The target is the EIIB subunit of a glucose PTS transporter from Actinomycetes, or a domain of it.

Target sequence: MSKAADLLAGLGGSDNIVEIEPCITRLRTEVENPSLVDEKALKAAGAHGVVVAGSVVQVIVGPEADTLAEDIEDLR

The starting design is a helical minibinder of 73 residues: DPEVEREVRQDVRDDVKDALAYAEEQAKKMSGEEAPRLMRKMKPWIKRRAIEMHPKMIRRRLRRKARRAAAQQ

This is the structural model for those sequences.
């Protein structure tokens, strides 16, 4: 599976993602159900860090954030 | 929209801090001249990226806000 696919799965799958927005090194996601977010899976997929605040999950992925967001959107 | 602009400015500031921390962490895995060379490249890139992403994030969030407002009617 690709890095984008692994991250998508760790975020709870396509149906769990309301929005995804890249910035510099972060993917800022809003999710339907935060309990479906698997931080261990996200770190195993290469995330450097995960910050959870309610339904907003920020995944620190490094300089490829823009590309990864596009790849995740393509898989949805 | 001053609310969206304030939110994006804060998020970009936070990500700049994370991007610098990411670069510093990568540099710690390096030896000799590799570490300072990485930092000399990453710092300007982070700054340019923040400038580039700021208006894109504003535009994207304004679109989403408008779509959500329309969907409630």
């Amino acid at each position: 599976m690709s890095k984008a696919a692994d991250l998508l799965a760790g975020l709870g799958g396509s149906d769990n993602i309301v929005e995804i927005e890249p910035c510099i090194t972060r993917l800022r996601t809003e999710v339907e159900n935060p309990s479906l977010v698997d931080e261990k899976a996200l770190k195993a997929a290469g995330a450097h860090g995960v910050v959870v605040a309610g339904s907003v999950v920020q995944v620190i992925v490094g300089p490829e954030a823009d590309t990864l967001a596009e790849d995740i959107e393509d898989l949805r | 929209d001053p609310e969206v602009e304030r939110e994006v400015r804060q998020d970009v500031r936070d990500d700049v801090k994370d991007a610098l921390a990411y670069a510093e962490e990568q540099a710690k895995k390096m030896s000799g001249e590799e570490a300072p060379r990485l930092m000399r490249k990453m710092k300007p890139w982070i700054k340019r990226r923040a400038i580039e992403m700021h208006p894109k994030m504003i535009r994207r969030r304004l679109r989403r806000k408008a779509r959500r407002a329309a969907a409630q009617q």

The target's site includes a loop carrying Cys23, Ile24 and Thr25, strands bearing Glu19, Glu21, Pro22, Arg26, Arg28 and Glu30, and nearby Pro63 and Asp66. Every structure and binding outcome here is a computational prediction, not a measurement. Each trial changes the parent sequence, meaning the best design so far, and only improvements are carried forward.

## Trial 1: E25Q and R61Q

Binder Arg61 forms a salt bridge with target Glu21, while binder Glu25 has no steady contact. If we make both glutamine, do we lose affinity?

Prediction: Yes, modelled affinity falls. Neither glutamine holds the target, and target Glu19 trades binder Arg64 for Arg63 and Arg67. The lost bridge to Glu21 is a plausible cause, though the changes are not separated.

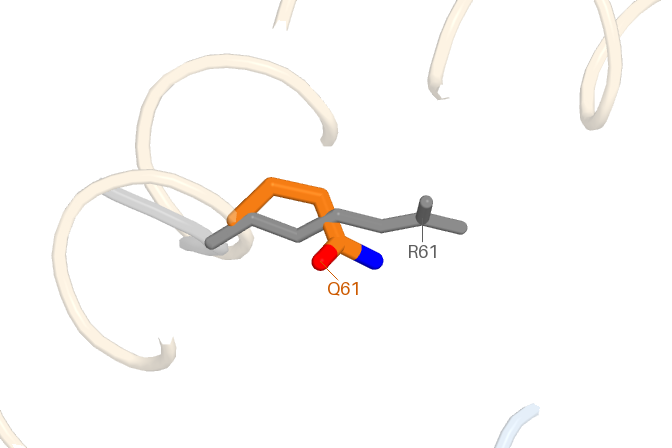
R61Q, with the old side chain gray and the new orange; target residues, blue in other close-ups, are too distant to appear. Here and below, any dashes link polar atoms that lie close in one sampled model; some don't hold up in repeat predictions, and the text doesn't count them.

## Trial 2: D14E, E25Q and R60I

Binder Arg60 hydrogen-bonds to the target's Ile20 backbone and lies against its Glu21. Binder Asp14 grazes target Arg26, and binder Glu25 has no partner. How do these changes affect recognition?

Prediction: Recognition is expected to suffer. Of the new residues, only Ile60 reaches the target, brushing Pro22. Binder Asp15 gains a bridge to target Arg28 but loses hydrogen bonds to the loop, possibly a poor exchange.

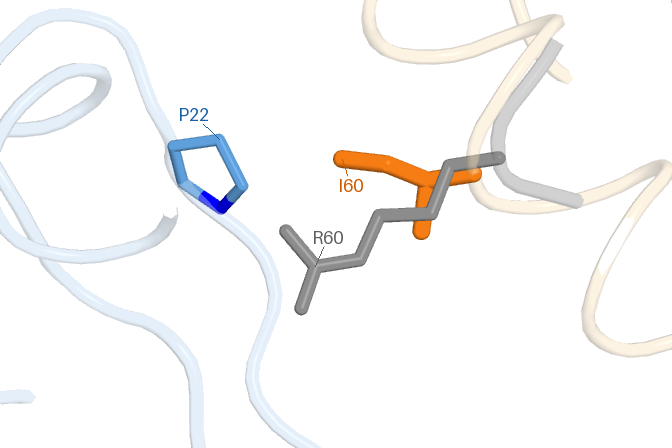
R60I beside target Pro22.

## Trial 3: R61M and R64H

Binder Arg61 and Arg64 pair with target Glu21 and Glu19, respectively. Would you estimate that replacing them improves, impairs or maintains binding?

Prediction: It likely impairs binding. Met61 skims target Arg28, and His64 hydrogen-bonds to target Glu30. Neither is reliably positive, which probably suits this acidic patch less well.

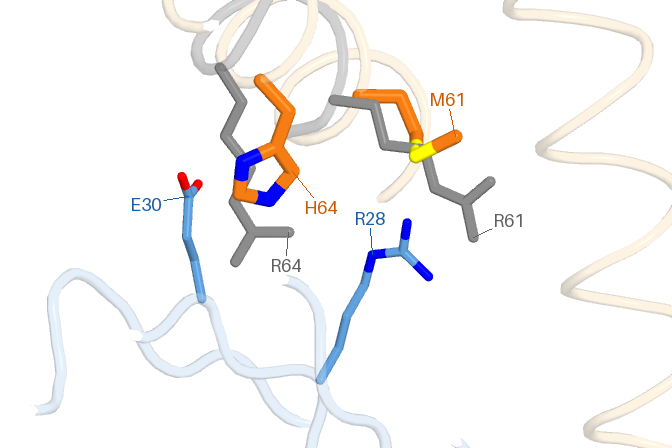
R61M and R64H with target Arg28 and Glu30.

## Trial 4: D15Y and R61N

Binder Asp15 hydrogen-bonds to the backbone of target Ile24, Thr25 and Arg26, and to the Thr25 side chain. Binder Arg61 bridges to target Glu21. Does this version bind better than the parent sequence?

Prediction: No, computed binding is on a par. Tyr15 rests against target Cys23 and Ile24, and Asn61 makes no lasting contact. New packing around the loop may offset the lost polar bonds.

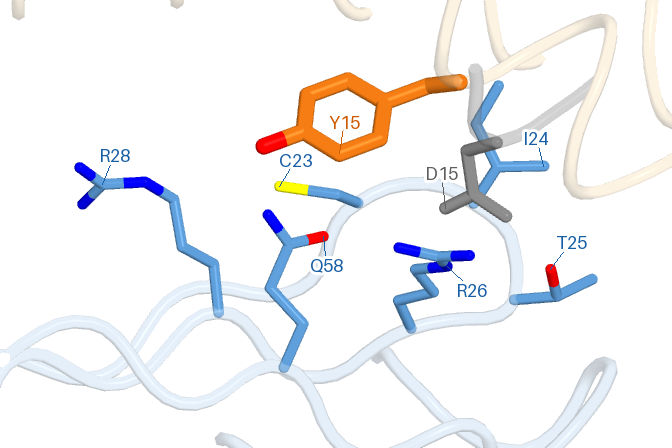
D15Y among target Cys23, Ile24, Thr25 and Arg26.

## Trial 5: E25R, R61L and R64M

Binder Glu25 has no steady partner, whereas Arg61 and Arg64 hold target Glu21 and Glu19. If we make these changes, do we lose affinity?

Prediction: Yes, predicted affinity falls. The binder cannot be placed with confidence, so its new contacts are unknown. Hydrophobic side chains cannot replace salt bridges, which may explain the decline.

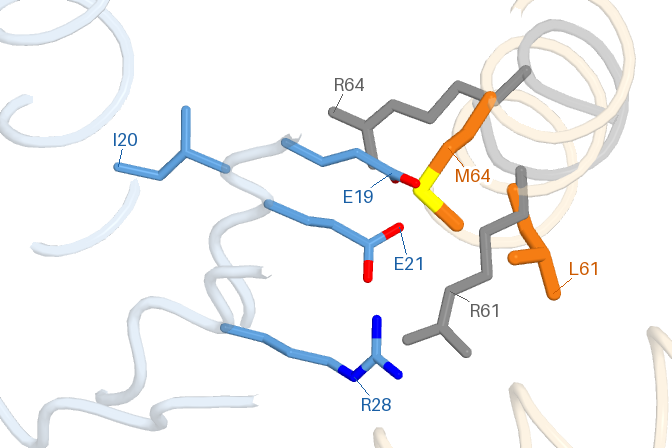
R61L and R64M overlaid on the parent's pose, near target Glu19, Glu21 and Arg28.

## Trial 6: R60H and R61K

Binder Arg60 bonds to the backbone of target Ile20, and both arginines touch target Glu21. What do histidine and lysine do to recognition?

Prediction: Modelled recognition suffers greatly, and no reliable pose emerges. Lysine keeps the charge, so arginine's reach or hydrogen bonding may matter, or the damage may come from position 60.

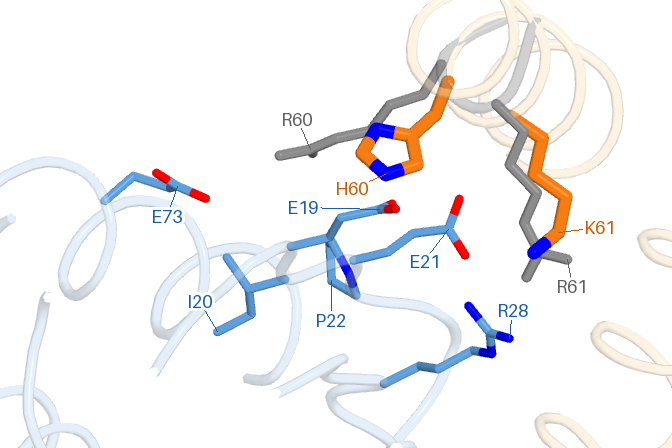
R60H and R61K overlaid on the parent's pose, near target Ile20, Glu21 and Pro22.

## Trial 7: V12I and R61V

Binder Val12 lightly touches target Cys23 and Ile24, and binder Arg61 pairs with target Glu21. Does this combination improve, impair or maintain binding?

Prediction: It likely impairs binding. Neither new residue engages the target, and binder Val16 loses its packing against target Ile24. The missing salt bridge is again a suspect.

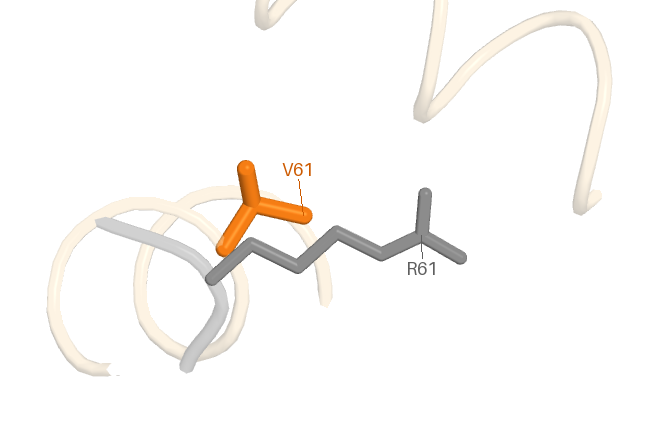
R61V, with no target residue near enough to draw.

## Trial 8: D15Q

Binder Asp15 nestles against the target from Cys23 to Arg26, accepting hydrogen bonds. Compared with the parent sequence, has the glutamine version improved binding?

Prediction: No, predicted binding has declined, and the pose is uncertain. A short, charged carboxylate probably fits the loop's backbone better than a longer, neutral amide. Yet tyrosine is tolerated in trial 4, so lost hydrogen bonds cannot be the whole explanation.

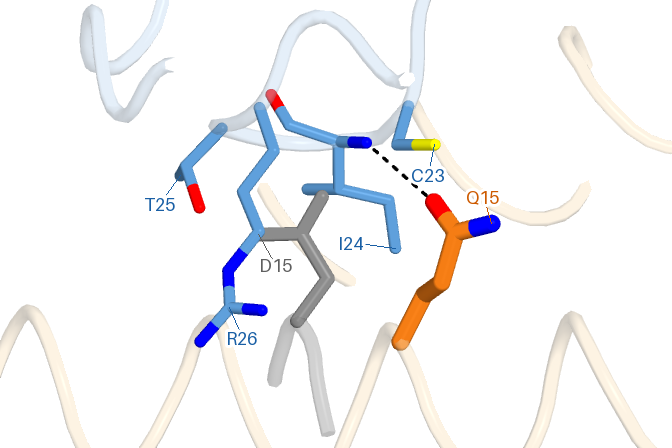
D15Q beside target Cys23, Ile24, Thr25 and Arg26.

## Trial 9: M57N

Binder Met57 lies against target Glu21 and Cys23. If we make it asparagine, do we lose affinity?

Prediction: No, we gain predicted affinity, and M57N joins the parent sequence. Asn57 still touches target Glu21 and hydrogen-bonds to the Pro22 backbone, while binder Arg49 gains a bond to target Cys23's backbone. The amide probably satisfies an exposed backbone group that methionine cannot.

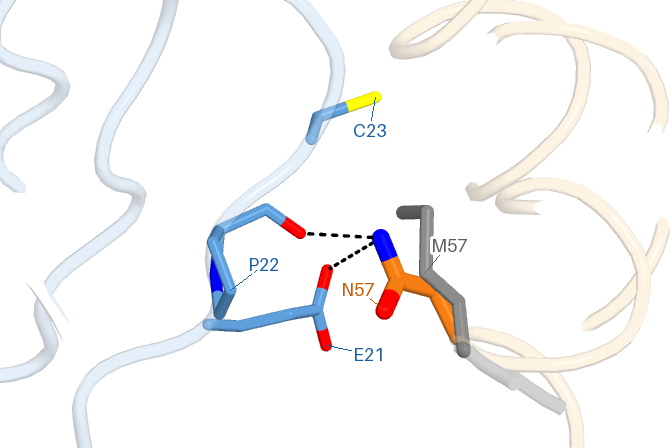
M57N with target Glu21, Pro22 and Cys23.

## Trial 10: V16A

Binder Val16 presses against target Ile24. How does trimming it to alanine affect recognition?

Prediction: Recognition suffers in the model. Ala16 scarcely reaches Ile24, and binder Tyr22 loses its packing against target Gly62 and Pro63. Valine's branched side chain seems useful for burying the hydrophobic isoleucine.

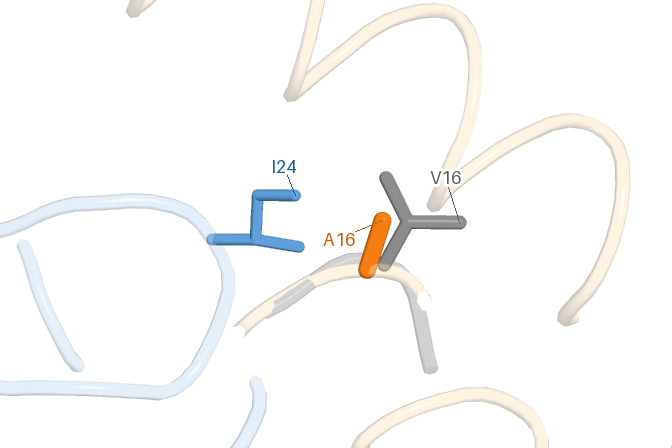
V16A next to target Ile24.

## Trial 11: D15L and D18N

Binder Asp15 hydrogen-bonds to the target loop, and binder Asp18 forms a salt bridge with target Arg26. Does removing both charges improve, impair or maintain binding?

Prediction: It likely impairs binding severely, leaving no dependable pose. Leucine's side chain cannot hydrogen-bond and asparagine cannot form a salt bridge, so neighbouring anchors may fail together.

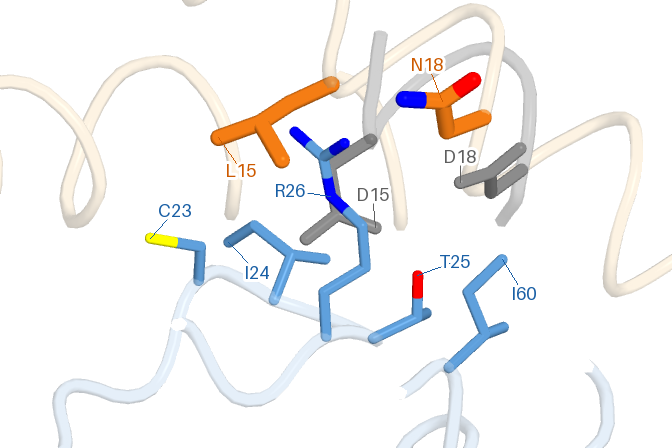
D15L and D18N with target Cys23 through Arg26, and Ile60.

## Trial 12: R49K and A70L

Binder Arg49 touches target Ile24, bridges to Asp66 and bonds to the Cys23 backbone. Binder Ala70 has no steady contact. Does this version bind better than the parent sequence?

Prediction: Yes, computed binding has improved, and both changes are kept. Lys49 retains the Ile24 contact and the salt bridge but gives up the backbone bond, while Leu70 stays unengaged. These contacts do not explain the gain.

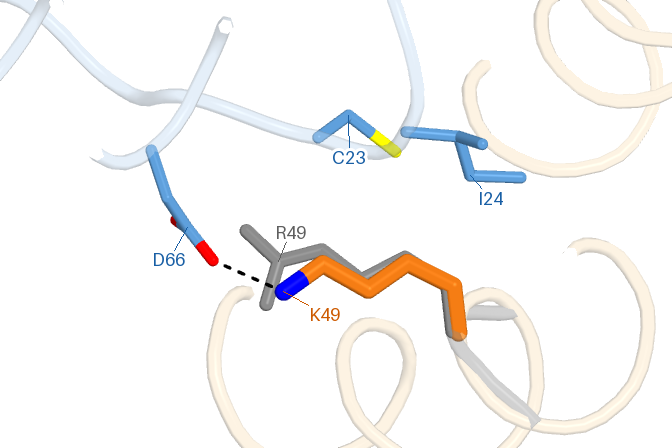
R49K with target Cys23, Ile24 and Asp66.

## Trial 13: D1S, A21E and M53V

Binder Met53 covers target Pro22 and Cys23, while binder Asp1 and Ala21 have no regular partners. If we change all three, do we lose affinity?

Prediction: No, modelled affinity rises, and all three carry forward. Val53 contacts target Cys23, and the other two remain unengaged. Binder Glu52 no longer sits close to target Asp66, perhaps easing repulsion, but no single change can take the credit.

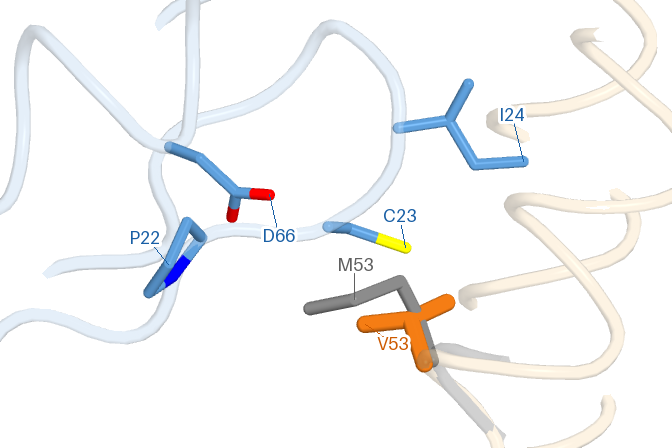
M53V near target Pro22, Cys23, Ile24 and Asp66.

## Trial 14: D14E, N57S and R61Q

The binder's Asp14 grazes target Arg26, its Asn57 bonds to target Pro22's backbone, and its Arg61 bridges to target Glu21. What happens to recognition?

Prediction: Recognition is expected to suffer badly. None of the new residues keeps a steady contact, the binder shifts, and its Asp15 loses hydrogen bonds to the loop. Releasing both positions 57 and 61 may let it slide.

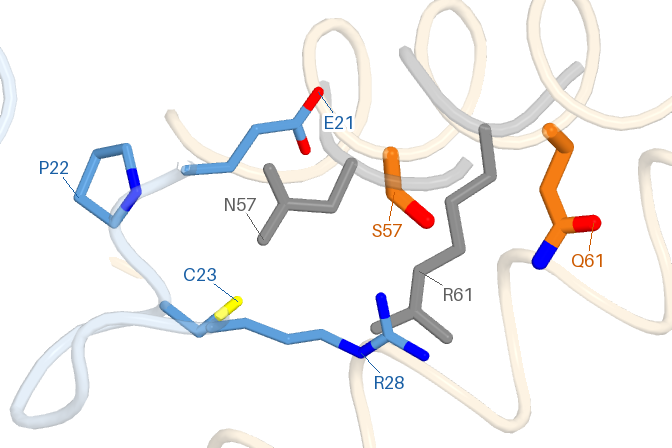
N57S and R61Q with target Glu21, Pro22, Cys23 and Arg28.

## Trial 15: N57S, R60I and R67V

Binder Asn57 and Arg60 both meet target Pro22, and binder Arg67 just reaches target Glu19. Does replacing them improve, impair or maintain binding?

Prediction: It likely impairs binding sharply. Ser57 hydrogen-bonds to target Glu21 instead of the Pro22 backbone, Ile60 lies against target Glu19 and Glu21, and Val67 has no partner. Binder Arg64 loses its bridge to Glu19. Covering carboxylates with a hydrophobic group may add to the cost.

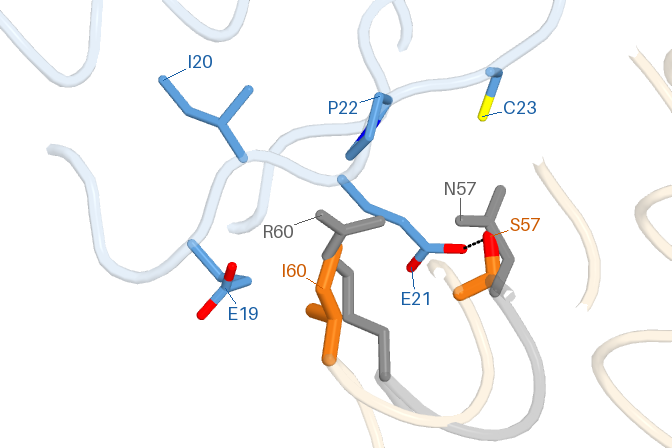
N57S and R60I along target Glu19 through Cys23.

## Trial 16: D15G

Binder Asp15 still hydrogen-bonds to target Ile24, Thr25 and Arg26. Does a version without this side chain bind better than the parent sequence?

Prediction: No, predicted binding is about level, so aspartate stays. Gly15 only brushes the loop, but binder Asp11 gains a backbone hydrogen bond with target Arg26, and binder Asp18 settles against target Ile60. Glycine may make room for these compensating contacts.

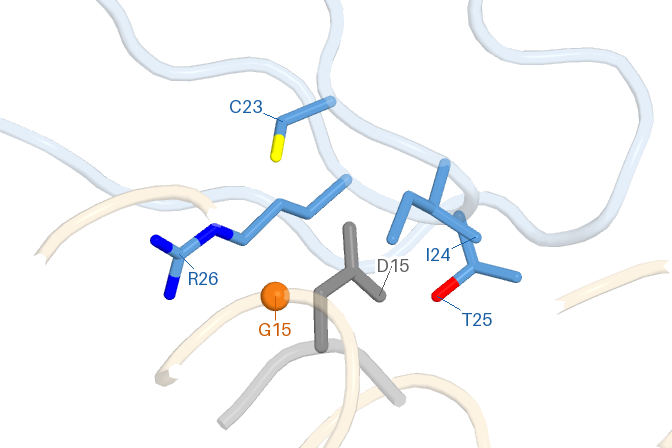
D15G facing target Cys23, Ile24, Thr25 and Arg26.

## Trial 17: K49R

Binder Lys49 lies against target Ile24 and pairs with target Asp66. If we restore arginine, do we lose affinity?

Prediction: Yes, computed affinity falls steeply, and the binder's placement becomes uncertain. This isolates a preference for lysine in the current parent. Arginine fits in earlier designs, so its bulkier tip may be a problem only alongside the later changes.

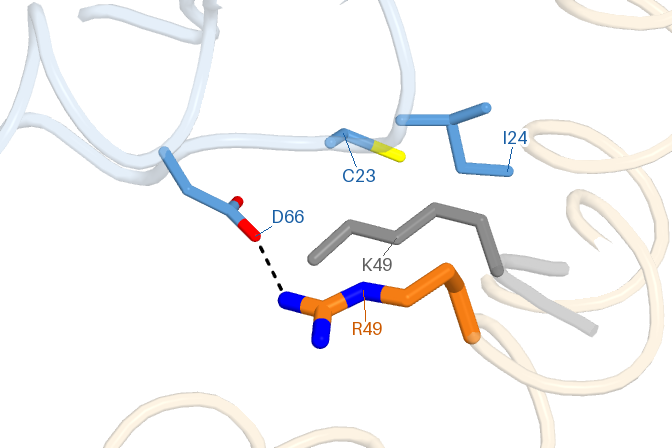
K49R with target Cys23, Ile24 and Asp66.

## Trial 18: A19F, W45M and A50F

Binder Trp45 rests on target Ile24 and Pro63. Binder Ala19 and Ala50 both graze Ile24, and Ala19 also brushes target Thr25. How does redistributing this bulk affect recognition?

Prediction: Modelled recognition suffers heavily, with no trustworthy pose. The phenylalanines may crowd Ile24, or methionine may lack tryptophan's broad packing surface.

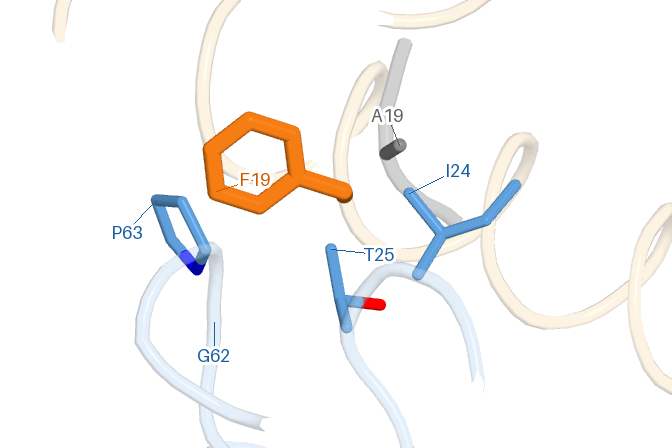
A19F overlaid on the parent's pose, near target Ile24, Thr25, Gly62 and Pro63.

## What the predictions favor

The best design comes from trial 13 and carries D1S, A21E, R49K, M53V, M57N and A70L. It is predicted to be far better than the start, with a confidently modelled interface.

Final sequence: SPEVEREVRQDVRDDVKDALEYAEEQAKKMSGEEAPRLMRKMKPWIKRKAIEVHPKNIRRRLRRKARRALAQQ

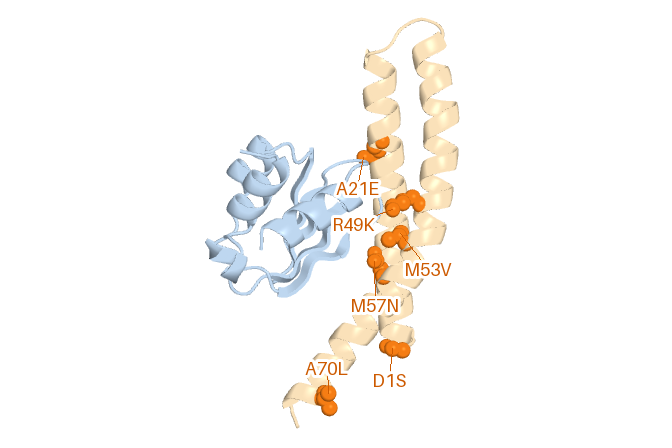
The final complex, with the target pale blue, the binder pale orange and side chains that differ from the start as orange spheres.

The predictions favor surrounding target Ile24 with binder Val16, Trp45 and Lys49, the lysine also pairing with target Asp66. Binder Tyr22 covers target His48 and Pro63, and binder Val53 meets target Cys23. At binder position 57, they favor asparagine, whose amide reaches the target's Pro22 backbone.

They also favor complementary charges. On the binder's first helix, Asp11 and Asp18 pair with target Arg28 and Arg26. Binder Asp15 grips the loop backbone, although glycine is tolerated there, as is tyrosine alongside R61N. On the second helix, Arg61, Arg64 and Arg68 meet target Glu21, Glu19 and Glu30, while binder Arg60 rests on target Pro22.

In the binder, the predictions argue against shrinking Val16, placing glutamine at 15 or returning arginine to 49. With less certainty, because the changes come in groups, they also disfavor replacing the arginines at 60, 61 and 64, using serine at 57, neutralising Asp15 and Asp18 together, or rearranging the bulky residues around target Ile24.